Mutations at the interface between a nanobody and a Cryobacterium Hpt domain

A helical phenylalanine presents its aromatic ring at the binding site of the target, an Hpt domain-containing protein from Cryobacterium, on a surface that also carries aliphatic, polar and charged side chains. The binder is a nanobody, and each variant is compared with the parent sequence, meaning the best design so far. All structures and binding effects are computational predictions, with no experimental measurement behind them.

Target sequence: MTREEGAHLEQAALRDLDEQLGGDSVPQQRFVGDFVALWGVRTERLERALDHAHLHDADVVLLSIRSTSRMLGAVRLEAEAALMHRAVLRGDVSVARAHLPRLCSLGTEACRDLKAHFSL

Starting nanobody: QVQLVESGGGSAQPGGSLRLSCAVSGSIANIEVMGWFRQAPGKQRELVARIFHAPETINYADSVKGRFTISRDNGWNTVYLQSNSLKPEDSAVYYCNVGKLNAPLFEIKNYWGQGTQVTVSS

Modelled complex:
Amino acid sequence: MTREEGAHLEQAALRDLDEQLGGDSVPQQRFVGDFVALWGVRTERLERALDHAHLHDADVVLLSIRSTSRMLGAVRLEAEAALMHRAVLRGDVSVARAHLPRLCSLGTEACRDLKAHFSL
Amino acid sequence: QVQLVESGGGSAQPGGSLRLSCAVSGSIANIEVMGWFRQAPGKQRELVARIFHAPETINYADSVKGRFTISRDNGWNTVYLQSNSLKPEDSAVYYCNVGKLNAPLFEIKNYWGQGTQVTVSS
Repeated sequence: MTREEGAHLEQAALRDLDEQLGGDSVPQQRFVGDFVALWGVRTERLERALDHAHLHDADVVLLSIRSTSRMLGAVRLEAEAALMHRAVLRGDVSVARAHLPRLCSLGTEACRDLKAHFSL
Repeated sequence: QVQLVESGGGSAQPGGSLRLSCAVSGSIANIEVMGWFRQAPGKQRELVARIFHAPETINYADSVKGRFTISRDNGWNTVYLQSNSLKPEDSAVYYCNVGKLNAPLFEIKNYWGQGTQVTVSS
């Protein structure tokens, strides 16, 4: 496995992850494992929300993706989610949906990098 | 587990200003976003402004850009909305909103205040 510094995971964020979890007692490794395990379910929920123009649901899912991507240092994933989120906030479903393939690809890459970093 | 109390609403003349405040008490851990929404009679609740925790970024509805300013204290215990150049179209009930990440479900839970009325004379 090749690690690309600065490409998908920001190391400073990973070092500070427990602090970023706030008052929750969720172990860092469990948080990462759950992110990886649930990525597909979250992208499926987002796709359904966009397909049905349920923009409130899309807003909620994208905010969660932005927050967790930031906490994990998944800089590219967080950036794509932010672009998609801005389209949702404008009510522009077609633009938001156009971002979905790239979001999914970046999420898959982030999951791969997280597995390597945490030996999952 | 979080309580939100709005203040600062009231009546204003067109072109006037109001400063809304929202005190956040209870568990403030894992706050990811704080903001203001509003709802005029017969309309859906709409976003006015939000501050995202990390990275700290601010998002405004197009209808208030340049006129309204959202801010917060350093401890995330209070969020403010400085509402300048008020128009009759700004008349609505304004709601404070806090979104917290509910790990491990990876969902944002939203908490809402009871609302404060803003009325701008026509």

Numbering runs sequentially along each chain and follows no antibody scheme. In the starting model, the nanobody's CDR3 lies against target residues including Phe31, Ser64 and Thr68. CDR1 meets Leu63 and Ser67, while CDR2 reaches Asp59, Leu63, Arg70 and His85.

The first variant changes phenylalanine 52 to glutamine in CDR2 and is predicted to bind about as well as the parent sequence. The ring rests on target Leu63 and His85, whereas the polar glutamine cannot be placed reliably, so the contacts do not explain the tolerance. Phe52 is retained.

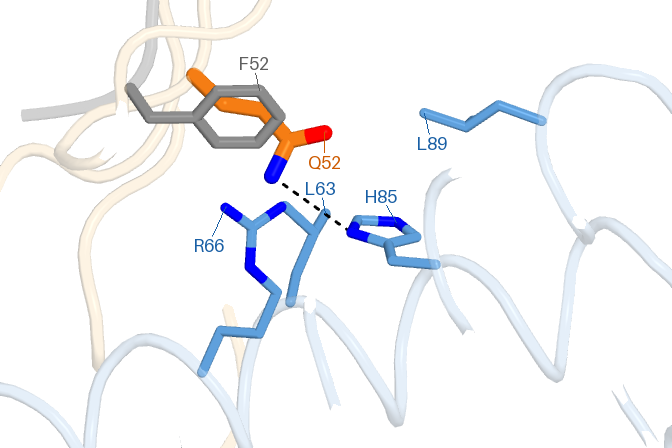
Phenylalanine 52 to glutamine, with the old side chain in gray, the new one in orange, and target Leu63, Arg66, His85 and Leu89 in blue. These views use one predicted model apiece and draw its polar contacts as dashes; the description keeps to bonds found in a majority of the models.

Combining arginine 50 to lysine in CDR2 with glutamate 107 to proline in CDR3 is expected to reduce affinity. Arg50 forms a salt bridge with target Asp59, and Glu107 only grazes target Arg45 and Ser64. Neither replacement has a dependable modelled position. The shorter lysine may reach Asp59 less well, or proline may distort the loop, but the effects cannot be separated.

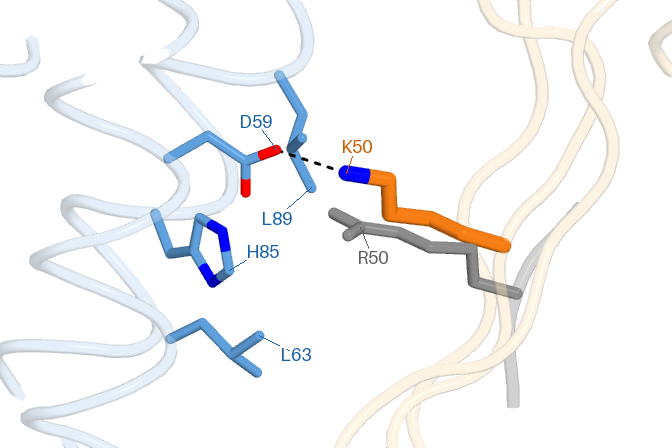
Arginine 50 to lysine, beside target Asp59, Leu63, His85 and Leu89.

Mutating isoleucine 108 to arginine in CDR3 gives a variant that is inferior by the score. Isoleucine sits against target Leu63 and Ser64. The placement of arginine is uncertain, but a long, charged side chain is plausibly a poor substitute for compact hydrocarbon next to a leucine.

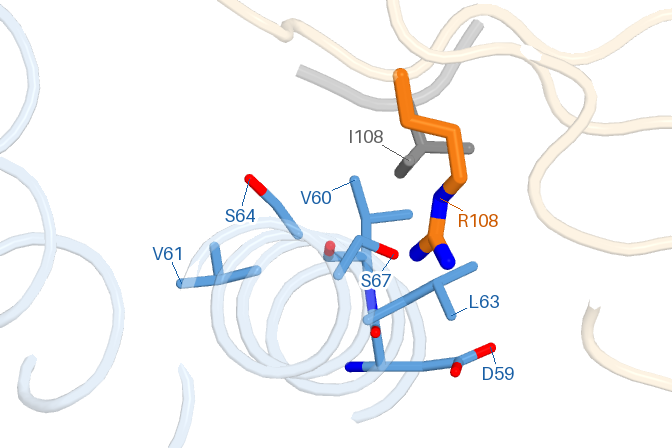
Isoleucine 108 to arginine, laid onto the parent pose near target Val60, Leu63 and Ser64.

With phenylalanine 106 to aspartate, also in CDR3, the nanobody is less likely to bind, by the model. Phe106 nestles among target Phe31, Asp34, Phe35, Arg42 and Thr68, and its backbone hydrogen-bonds to Ser64. No reliable arrangement emerges for aspartate, which probably forfeits the aromatic packing and brings a negative charge close to that of Asp34.

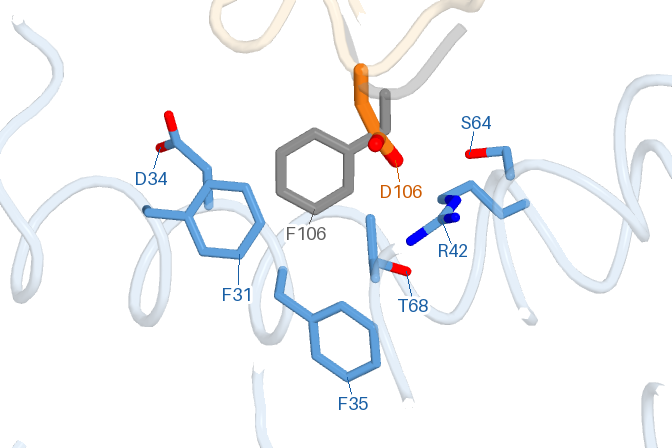
Phenylalanine 106 to aspartate, superimposed on the parent pose among target Phe31, Asp34, Phe35 and Arg42.

A variant carrying isoleucine 108 to threonine is predicted to bind worse. Threonine keeps the branched shape but is smaller and more polar. Although its contacts are unresolved, this result and that for arginine suggest that the target surface at Leu63 and Ser64 prefers a nonpolar partner.

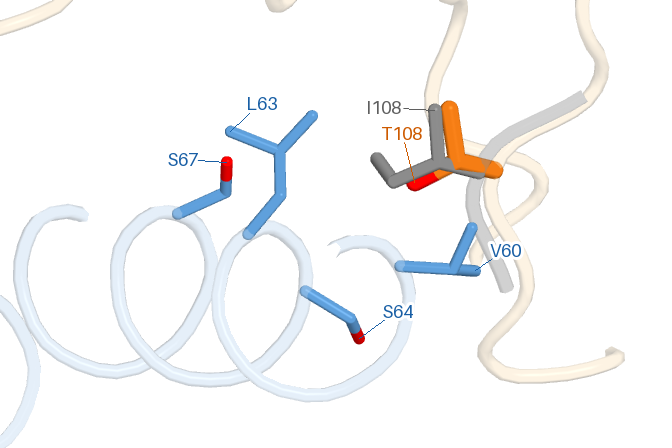
Isoleucine 108 to threonine, overlaid on the parent pose with target Val60, Leu63, Ser64 and Ser67.

Glutamate 32 to glycine in CDR1, together with isoleucine 108 to valine, is inferior by the score. Glu32 lies against target Ser67 and hydrogen-bonds to it. Glycine removes that side chain, while valine shortens the one facing target Leu63. The resulting geometry is uncertain, and either loss could be responsible. The starting design remains the parent sequence.

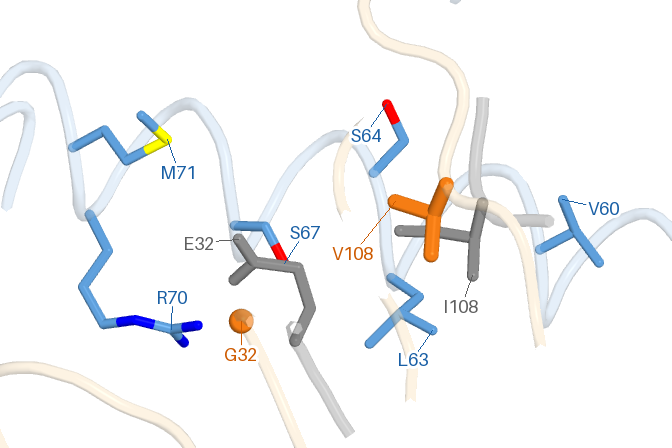
Isoleucine 108 to valine and glutamate 32 to glycine, with target Leu63, Ser64, Ser67 and Arg70.

Alanine 103 to leucine in CDR3 is expected to enhance affinity greatly. Both residues contact target Phe31, so the partner is unchanged. The likely difference is that leucine covers more of the aromatic ring than a methyl group can, burying more nonpolar surface. This variant becomes the parent sequence.

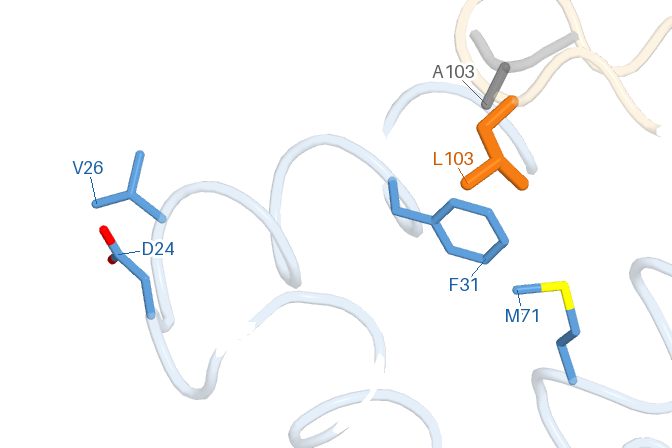
Alanine 103 to leucine, near target Val26, Phe31 and Met71.

In CDR2, pairing arginine 50 to tyrosine with alanine 54 to lysine makes binding less likely, by the model. Tyrosine trades the salt bridge with target Asp59 for a hydrogen bond and touches Leu89. Lysine rests on target Arg70 as alanine does, but brings like charges together. The pose also shifts, and binder Glu32 loses a contact with target Leu63. Either change in charge may contribute, and neither mutation is kept.

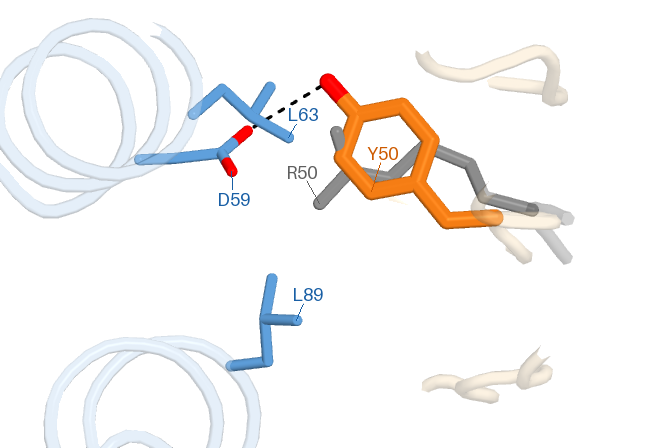
Arginine 50 to tyrosine, with target Asp59, Leu63 and Leu89.

Changing asparagine 110 to glutamate in CDR3 yields a variant far superior by the score. Asparagine merely brushes target Val60, whereas glutamate lies against target His56 and forms a hydrogen bond with it. The longer side chain appears to bring a good acceptor within reach of the imidazole. Glu110 joins Leu103 in the parent sequence.

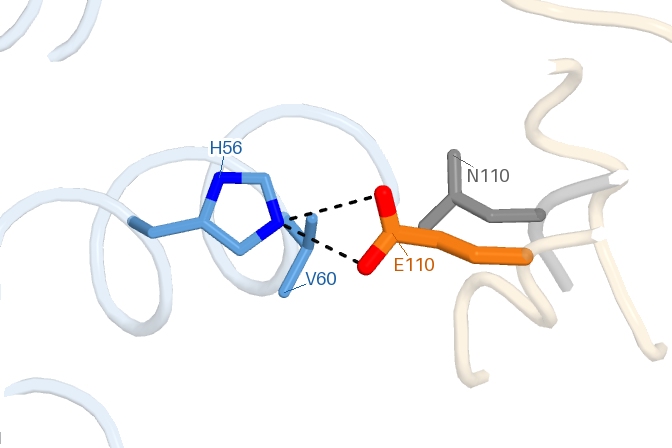
Asparagine 110 to glutamate, beside target His56 and Val60.

Alanine 54 to valine leaves predicted affinity essentially unchanged. Both residues lean on target Arg70, although the backbone hydrogen bond to it is absent with valine. Extra nonpolar bulk may offset that loss, or the bond may matter little. Alanine stays.

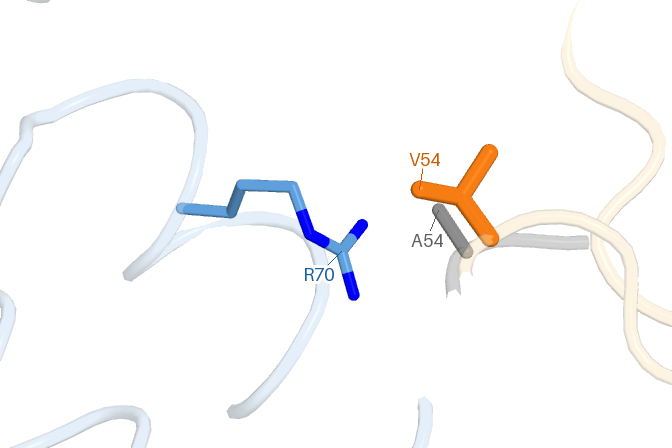
Alanine 54 to valine, next to target Arg70.

The variant combining valine 33 to alanine in CDR1 with proline 104 to isoleucine in CDR3 is predicted to bind better. Ala33 largely withdraws from target Leu63. Where Pro104 scarcely meets target Leu38, Ile104 forms a backbone hydrogen bond to target Arg30, as does its neighbour Leu103. Binder Phe106 gains target Met71 and Leu72 while leaving Leu38. Elsewhere, Glu32 loses its hydrogen bond to target Ser67, and Leu101 its contact with target Ser64. Removing proline may let the loop settle differently, but neither mutation is tested alone. Both are carried forward.

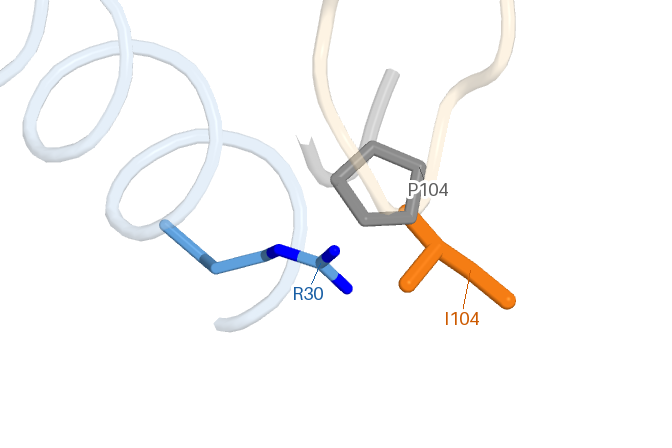
Proline 104 to isoleucine, with target Arg30.

Phenylalanine 52 to glutamine, now accompanied by leucine 101 to tyrosine in CDR3, is expected to reduce affinity sharply. In the parent sequence, Phe52 contacts target Leu63, His85 and Leu89, and Leu101 rests on target Thr68. Neither new residue can be positioned with confidence. The earlier tolerance of glutamine casts suspicion on the bulkier tyrosine, though the background has since changed and the mutations may interact.

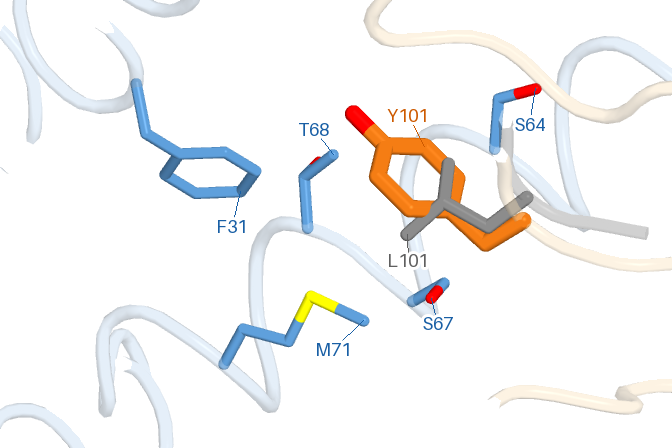
Leucine 101 to tyrosine, among target Phe31, Ser67, Thr68 and Met71.

Alanine 54 to valine, repeated in the current parent sequence, is about equal by the score. This time both the packing against target Arg70 and the backbone hydrogen bond survive, suggesting that the added methyl groups offer little.

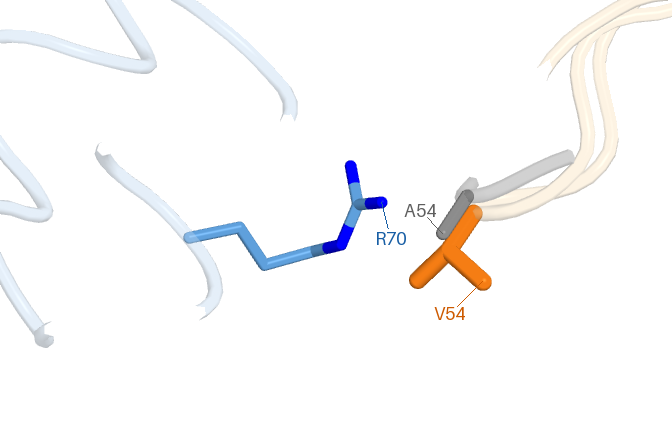
Alanine 54 to valine in the updated parent sequence, beside target Arg70.

Mutation of phenylalanine 52 to threonine makes binding neither clearly more nor less likely, by the model. In place of the ring's packing on target Leu63, His85 and Leu89, threonine makes only glancing contact with Arg66, His85 and Leu89. Binder Ala33 now meets target Leu63, and binder Leu103 meets target Met71, which may compensate. The parent sequence is unchanged.

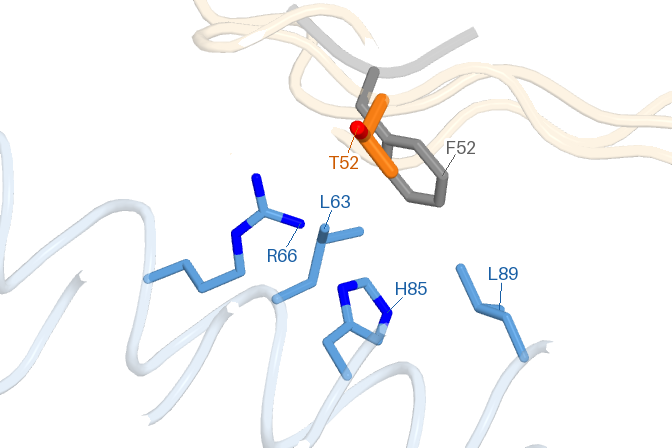
Phenylalanine 52 to threonine, with target Leu63, Arg66, His85 and Leu89.

With phenylalanine 106 to tyrosine, the nanobody is predicted to bind worse. Tyrosine keeps target Phe31, Asp34 and a backbone hydrogen bond to Arg42, but loses Phe35, Thr68, Met71 and Leu72. Binder Leu103 also parts from target Arg30 and Phe31, while binder Glu32 and Leu101 gain contacts with target Ser67. The hydroxyl probably fits poorly in this largely nonpolar pocket and displaces the loop.

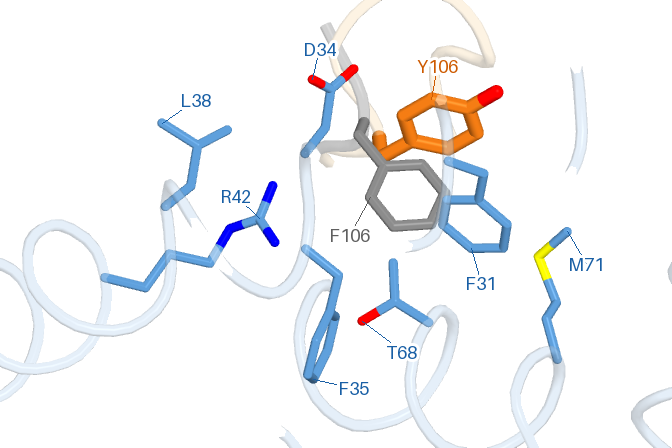
Phenylalanine 106 to tyrosine, among target Phe31, Asp34, Phe35, Thr68 and Met71.

The best design overall carries valine 33 to alanine, alanine 103 to leucine, proline 104 to isoleucine and asparagine 110 to glutamate. It is predicted to bind far better than the starting nanobody, and its interface is modelled with confidence.

Final nanobody: QVQLVESGGGSAQPGGSLRLSCAVSGSIANIEAMGWFRQAPGKQRELVARIFHAPETINYADSVKGRFTISRDNGWNTVYLQSNSLKPEDSAVYYCNVGKLNLILFEIKEYWGQGTQVTVSS

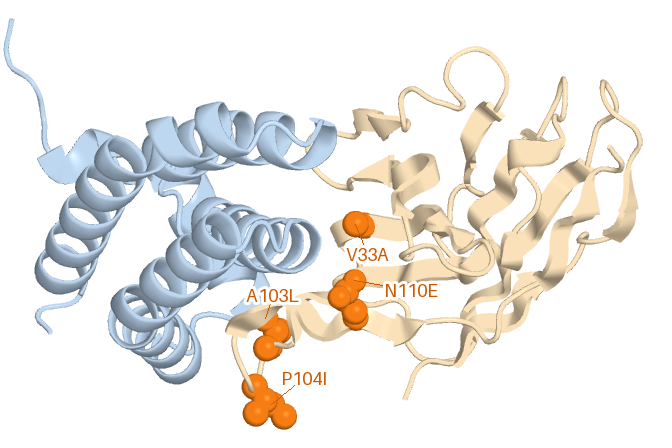
The final complex, with the target in pale blue, the binder in pale orange, and side chains that differ from the start as orange spheres.

Against this target, the predictions favor a hydrophobic CDR3 core: phenylalanine at 106 in the pocket lined by target Phe31, Phe35, Met71 and Leu72, leucine at 103 over Phe31, and isoleucine at 108 against Val60, Leu63 and Ser64. Around it they favor matched polar partners, most clearly glutamate at 110 for target His56. Evidence from paired mutations, which is less decisive, supports arginine at 50 for target Asp59, leucine at 101 for Thr68, glutamate at 32 near Ser67 and Arg70, and alanine at 33 together with isoleucine at 104, whose backbone reaches Arg30.

Binder positions 52 and 54 tolerate the single mutations tried, without predicted gain. The predictions disfavor charged or polar residues at 108 and either a carboxylate or an added hydroxyl at 106, where the target appears to want a plain aromatic ring.